The target is adenine methylase.

Target sequence: MTKKYTLIYADPPWVYRDKAADGNRGAGFKYPVMSVLDICRLPVWDLADENCLLAMWWVPTQPLEALKVVEAWGFRLMTMKGFTWIKCGSRQPDKLVMGMGHMTRANSEDCLFAVKGKLPPRINAGIVQSFTAPRLEHSRKPDVVREKLVQLLGDVSRIELFARQSSHGFDVWGNQCEDPAVQLHPGYELDIGGLTNAFSNAPVSPIDNQGRERAA

Starting minibinder sequence: SEEEEKSRELTPEEKKRKVAFGLRILDQFEKDLKGNPDALEIVKQFKKRVKEVRTLRQMLDVFTIAIPLRLNKVGVSDEEIARIIKKQL

Structure prediction before any mutation:
Amino acid sequence: MTKKYTLIYADPPWVYRDKAADGNRGAGFKYPVMSVLDICRLPVWDLADENCLLAMWWVPTQPLEALKVVEAWGFRLMTMKGFTWIKCGSRQPDKLVMGMGHMTRANSEDCLFAVKGKLPPRINAGIVQSFTAPRLEHSRKPDVVREKLVQLLGDVSRIELFARQSSHGFDVWGNQCEDPAVQLHPGYELDIGGLTNAFSNAPVSPIDNQGRERAA
Amino acid sequence: SEEEEKSRELTPEEKKRKVAFGLRILDQFEKDLKGNPDALEIVKQFKKRVKEVRTLRQMLDVFTIAIPLRLNKVGVSDEEIARIIKKQL
């Protein structure tokens, strides 16, 4: 039996469609590049308990890709802005960073919320959406988000996907260590010719005449 | 586009038809796998999941990605899965 989680926290390795950005900025980067389809094919649905919150970082240049992942993992989007990280200087918390962006300078990132089943109950209704924290090296996300998620949901089973380090209270997957908490690999799509057409052309249900035809 | 159509929210009538067909395929799994209790439990879980799909893409992913991944772990090969599904096509 596979352990199930009430909270799944994820930072997928989003890839820009413009290949120039990954090559020139990645001189020190070592991350394997997963396509959006590879991410979609991870069997994350099997990790989720009956009722599960997904907290997933995304990038604003690939919003459709993020929504495709949410759907493929079997979740329904609640909000694109579950958390909003406003990036500041490490020694000057009142001074926002000025990152590379599109027309305007970028200085924030968002973590979406999506749900499987019923929304797990909050134990703290005072956790706010936006927060300021320093920008970190190598596109790391601020550690405080794990604390906010714990404060939000309390003592529930938790996993971090695409984790770069172990964190107290979270099972992890995504480092290259020999002992990840779970085994996840992108599934391949089983090729079944005609399946799409069969579902598209599924017959209209027979008339339900007071239950007389329900046994058929 | 074709991908946009697969991701579109199904109307209640469309959902009813596609769920009924998905359940018919899962009934075939139950019939063909009756000697494998672990597989039957997995099929029961997927009967609940197909009732929750909201798009054609989600339904297709159940049969082409999620079911193979779960059933392979209990000894049901991709070839057998494809054969079972094709009986209903």

All structures and binding outcomes described here are computed predictions, not measurements.

The first mutant is R54N, in a binder loop where Arg54 rests against the target's Arg76. The predicted verdict is an impaired binder. The mutant cannot be placed reliably on the target, so no contacts explain the loss. The starting design remains the parent, the best design so far, on which each mutant is built.

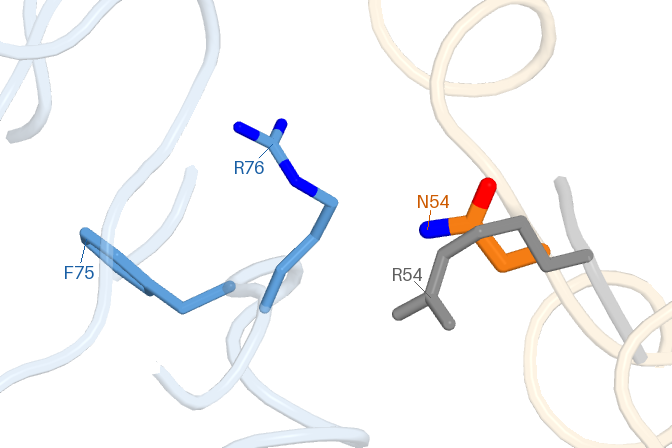
R54N near the target's Phe75 and Arg76, with the old side chain gray, the new one orange and target residues blue. These views use one predicted model apiece and draw its polar contacts as dashes; the discussion ignores those that don't recur across predictions.

R49L/T64F changes Arg49 in helix 3, which lies against the target's Trp45, and Thr64 in helix 4, which shares a backbone hydrogen bond with the target's Leu190. The predicted effect on binding is strongly unfavorable. No dependable binding mode emerges, and neither edit can be blamed alone. Both are dropped.

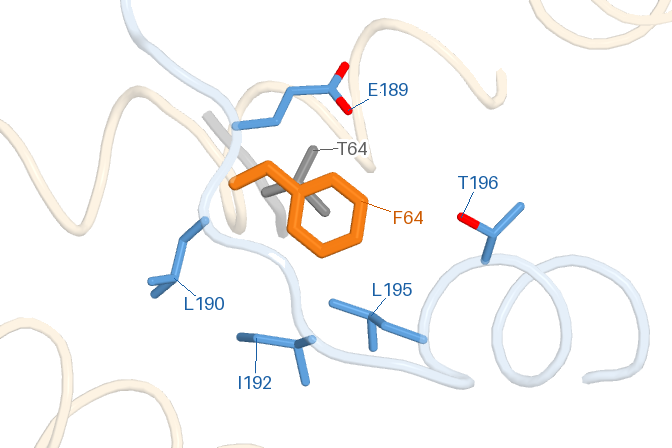
T64F with the target's Glu189, Leu190 and Leu195.

D61R/A66N alters helix 4, where Asp61 sits near the like-charged Glu189 of the target and Ala66 has no lasting contact. With these edits, the modelled complex seems more tightly bound. Arg61 meets the target's Ala72, Asn66 meets its Trp45, and other binder residues gain polar contacts with its Glu71 and Lys116. Relief of charge repulsion is a plausible reason, though the edits are not tested separately. This mutant becomes the parent.

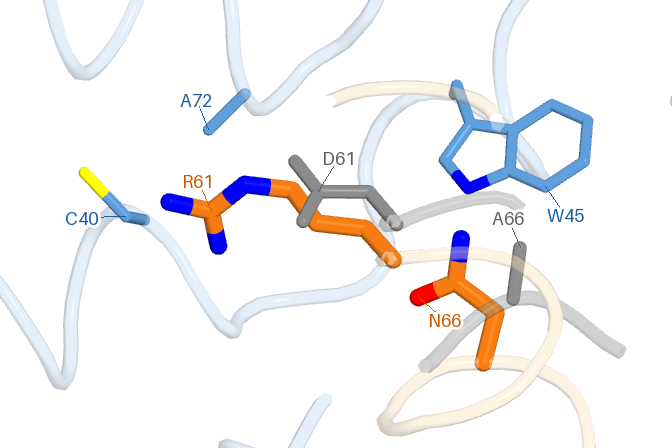
D61R/A66N with the target's Cys40, Trp45 and Ala72.

F21I/R24I lies in helix 2. Phe21 packs against the target's Ala198 and Phe199, while Arg24 only grazes its Ile207. The prediction is a severely impaired binder. Its position on the target is uncertain, so lost aromatic packing is only a possible cause. The parent stays.

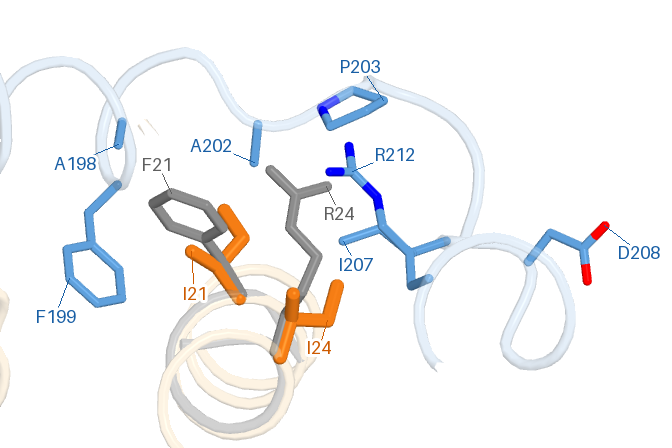
F21I/R24I with the target's Ala198, Phe199 and Ile207.

F46M replaces a helix 3 phenylalanine that touches the target's Trp45 in the parent. The computed effect on binding is unfavorable. Met46 keeps no steady contact, and the binder's Ile65 loses the target's Arg41 and Gly187. A flexible chain may support this patch less well than a ring. The edit is dropped.

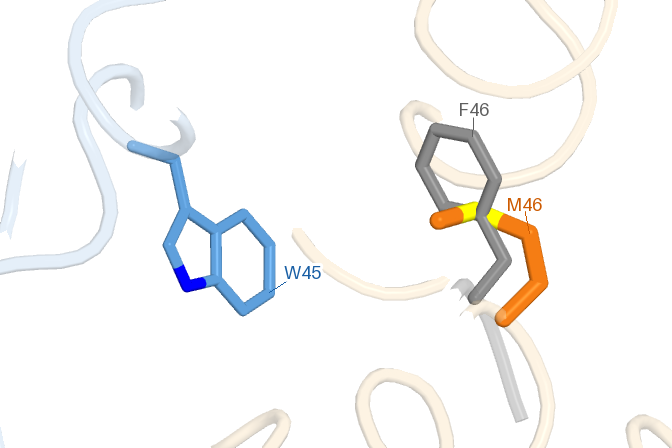
F46M beside the target's Trp45.

Q45M/L56Y changes Gln45 in helix 3, which has no stable target contact, and Leu56 in helix 4, which leans on the target's Phe199. The complex is predicted to be far more loosely bound, with no reliable arrangement of the two chains. Tyrosine might crowd the space around Phe199, but its effect is not isolated. Neither edit is kept.

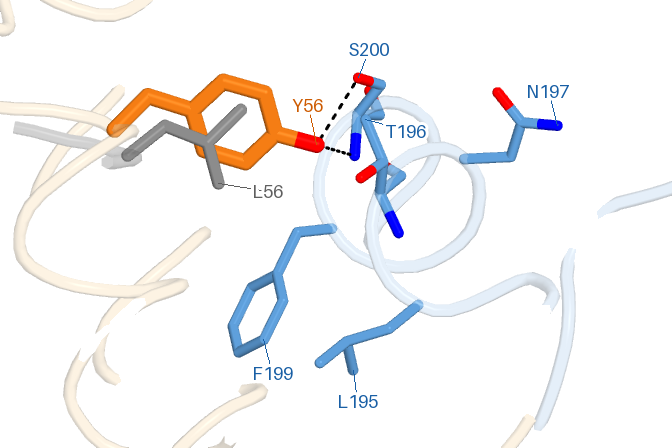
L56Y with the target's Leu195, Thr196 and Phe199.

F63W enlarges Phe63 in helix 4, another neighbour of the target's Phe199. The predicted verdict is an impaired binder. Trp63 keeps that contact and reaches the target's Leu195, while the binder's Ile65 loses the target's Gly187. The bigger ring may shift how the helix sits. The parent is unchanged.

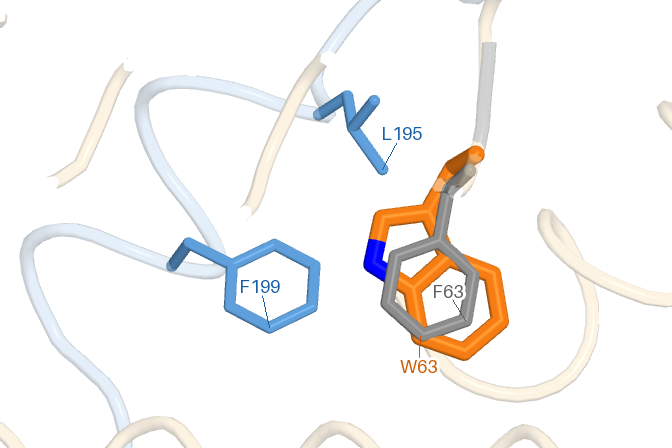
F63W with the target's Leu195 and Phe199.

T64K replaces the helix 4 threonine whose backbone bonds to the target's Leu190. Its predicted effect on binding is favorable. Lys64 preserves that bond, packs against the target's Glu189 and Leu195, and forms a salt bridge with Glu189. A long chain with a positive tip probably suits this mix of nonpolar surface and acid. The target's Glu71 also exchanges the binder's Ser7 and Arg57 for a salt bridge with Arg61. This mutant becomes the parent.

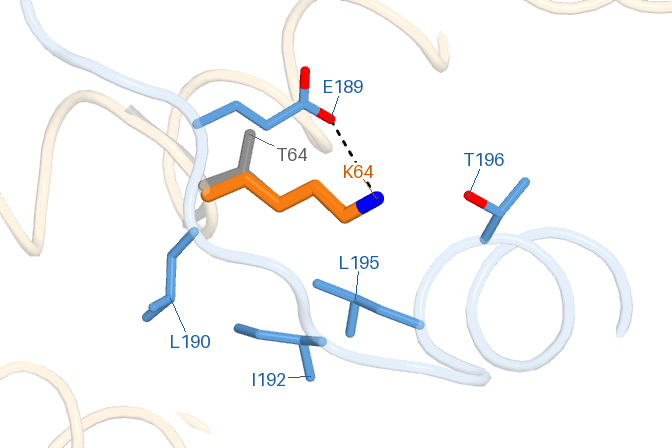
T64K with the target's Glu189, Leu190 and Leu195.

F21V/R49L changes Phe21, which covers the target's Ala198, Phe199 and Ala202, and Arg49, which touches its Trp45 and pairs with its Asp46. With these edits, the modelled complex seems much more loosely bound. Of those partners, Val21 keeps only Phe199 and Leu49 only Trp45. Reduced packing and the missing salt bridge could both contribute. The parent stays.

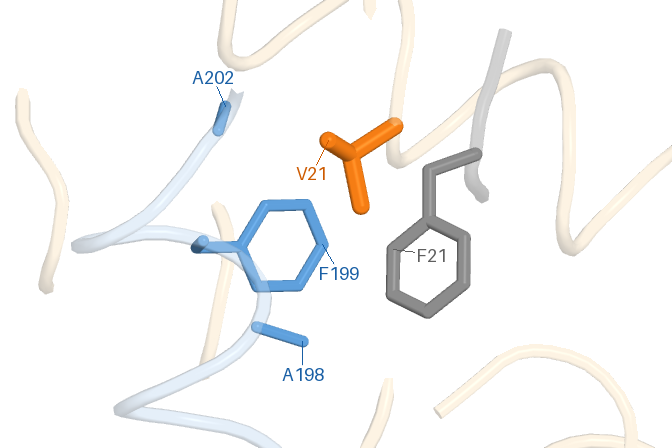
F21V with the target's Ala198, Phe199 and Ala202.

K18Q alters Lys18 in helix 2, which lies against the target's Phe199 and hydrogen bonds to its backbone. The prediction is a roughly equivalent binder. Gln18 keeps the packing without the bond, while the binder's Asn72 and Asp78 gain hydrogen bonds to the target's Tyr188. The lost bond may be minor, or offset by these gains. The edit is not carried forward.

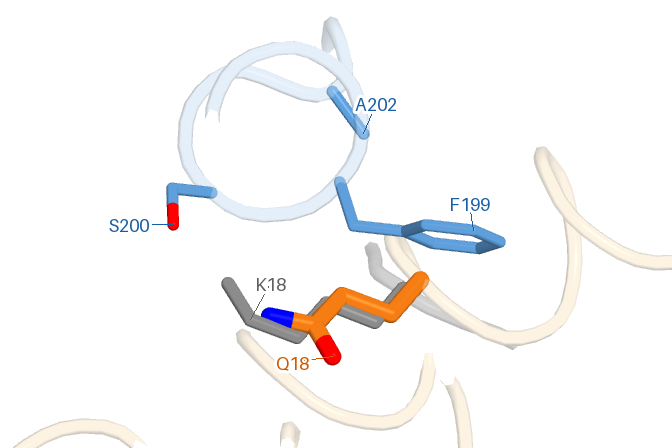
K18Q with the target's Phe199, Ser200 and Ala202.

Q58L/F63L puts two leucines in helix 4. Gln58 touches the target's Glu71 and bonds to its backbone, and Phe63 contacts the target's Phe199. The computed effect on binding is unfavorable. Leu58 instead meets the target's Trp45 and Gly74, and Leu63 its Leu195 and Phe199. The new packing may not repay the loss of a hydrogen bond and an aromatic ring. Both edits are dropped.

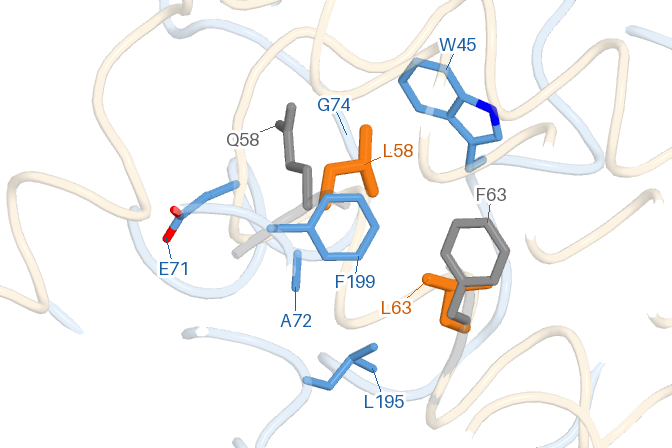
Q58L/F63L with the target's Trp45, Glu71, Gly74, Leu195 and Phe199.

F21W/R54E changes Phe21, on the target's Ala198, Phe199 and Ala202, and Arg54, which touches the target's Arg76 and bonds to the backbone of its Phe75. The modelled complex seems far more loosely bound. Trp21 trades Ala202 for the target's Pro203, and Glu54 gains a salt bridge with Arg76 but loses the backbone bond. Either position may need the shape of its original residue, and the parent keeps both.

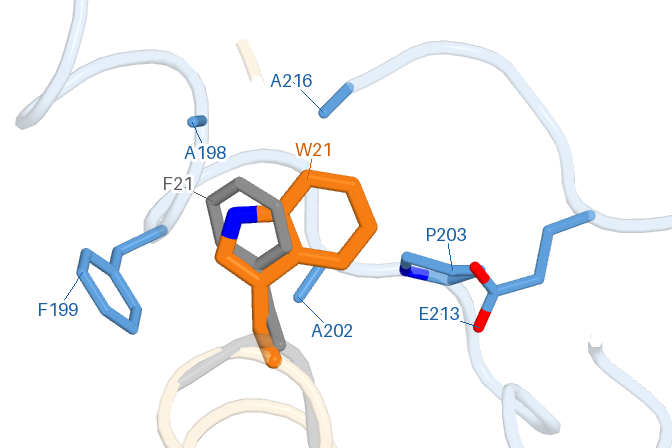
F21W with the target's Ala198, Phe199, Ala202 and Pro203.

R57H/L69Y sits in helix 4, where Arg57 just brushes the target's Glu71 and Leu69 rests on its Pro43 and Gly187. The predicted verdict is an improved binder. His57 packs against Glu71, while Tyr69 keeps leucine's contacts and hydrogen bonds to both the side chain and backbone of the target's His185. These bonds are a plausible source of the gain, though His57 may share the credit. The binder's Arg61 loses its salt bridge with Glu71, which therefore seems dispensable. This mutant becomes the parent.

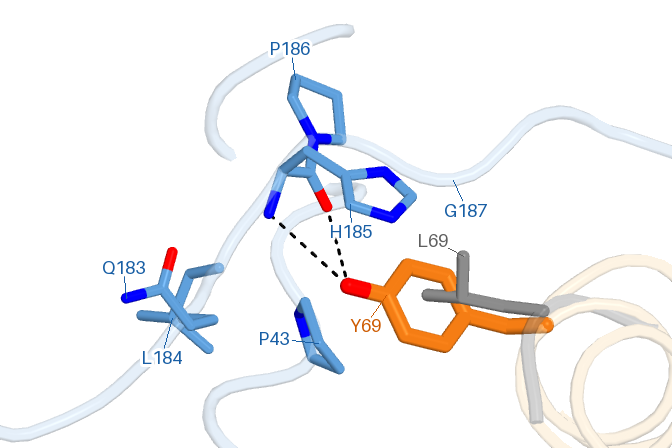
L69Y with the target's Pro43, His185 and Gly187.

R17K/L56T changes Arg17 in helix 2, which bonds to the backbone of the target's Ala202, and Leu56, beside the target's Phe199. The predicted effect on binding is about neutral. Both new residues only skim the target, but the binder's Leu60, Ile85 and Lys86 gain packing on the target's Phe199, Leu195 and Ile192, respectively, which may compensate. The parent stays.

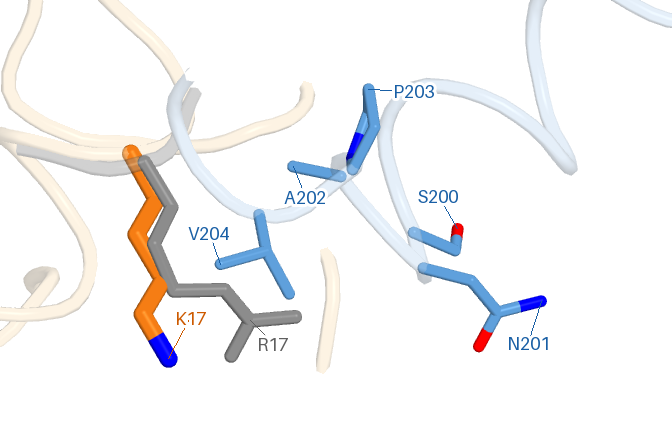
R17K with the target's Ala202, Pro203 and Val204.

R17W/A82S replaces the same Ala202-bonded arginine, along with Ala82 in helix 5, which scarcely reaches the target's Leu190. With these edits, the modelled complex seems about as tightly bound. Trp17 spreads across the target from Ala202 to Ser205 and bonds to the backbone of Pro203, while Ser82 stays marginal. The binder's Phe21 loses the target's Ala202, perhaps cancelling any gain. Neither edit is kept.

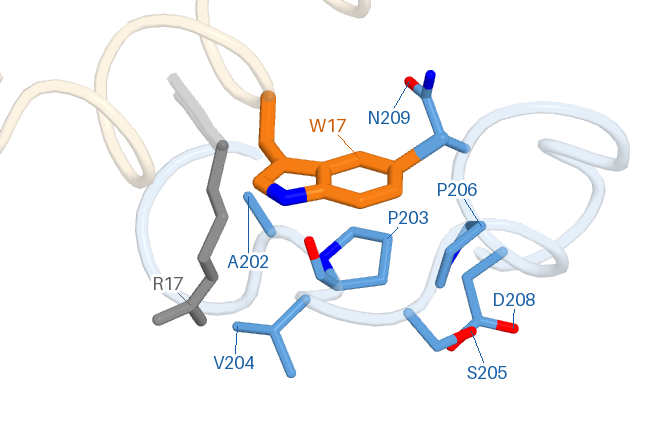
R17W with the target's Ala202, Pro203, Val204 and Ser205.

The best design overall carries R57H/D61R/T64K/A66N/L69Y. It is predicted to bind far better than the start, with a confidently modelled interface.

Final sequence: SEEEEKSRELTPEEKKRKVAFGLRILDQFEKDLKGNPDALEIVKQFKKRVKEVRTLHQMLRVFKINIPYRLNKVGVSDEEIARIIKKQL

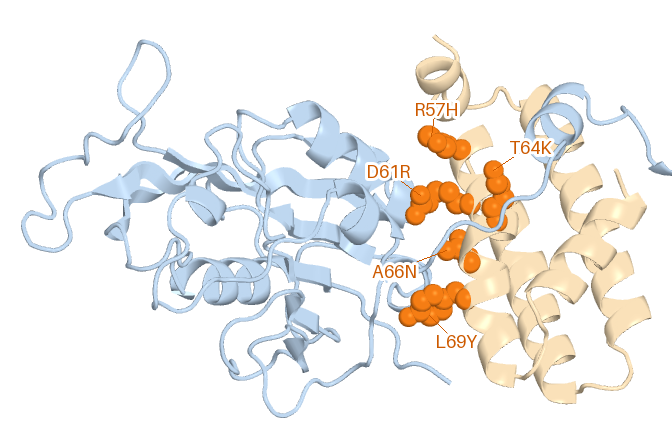
The final complex, with the target pale blue, the binder pale orange and side chains that differ from the start as orange spheres.

The predictions favor a binder that surrounds the target's Phe199 with nonpolar side chains, here Phe21, Ile25, Leu56, Met59 and Phe63, while Leu60, Pro68, Ile81, Ile85 and Leu89 cover the target's Leu190, Ile192 and Leu195. Along helix 4, they favor lysine at 64 to pair with the target's Glu189. Arginine in place of an acid at 61 and a hydrogen-bonding tyrosine at 69 also look useful, though these are tested only alongside Asn66 and His57, respectively. They also favor keeping the binder's Phe46 and Arg54 and, less certainly, Arg49 for the target's Asp46 and Gln58 for the backbone of its Glu71.

The edits to avoid are those that resize the binder's rings at the Phe199 patch. Every mutant that replaces Phe21 or Phe63, whether with something larger or smaller, is predicted to bind worse, although only F63W is tested alone. Binder positions 17 and 18 seem tolerant, and in paired edits position 56 accepts threonine whereas the tyrosine mutant fares badly. An extra contact or salt bridge does not by itself ensure better predicted binding.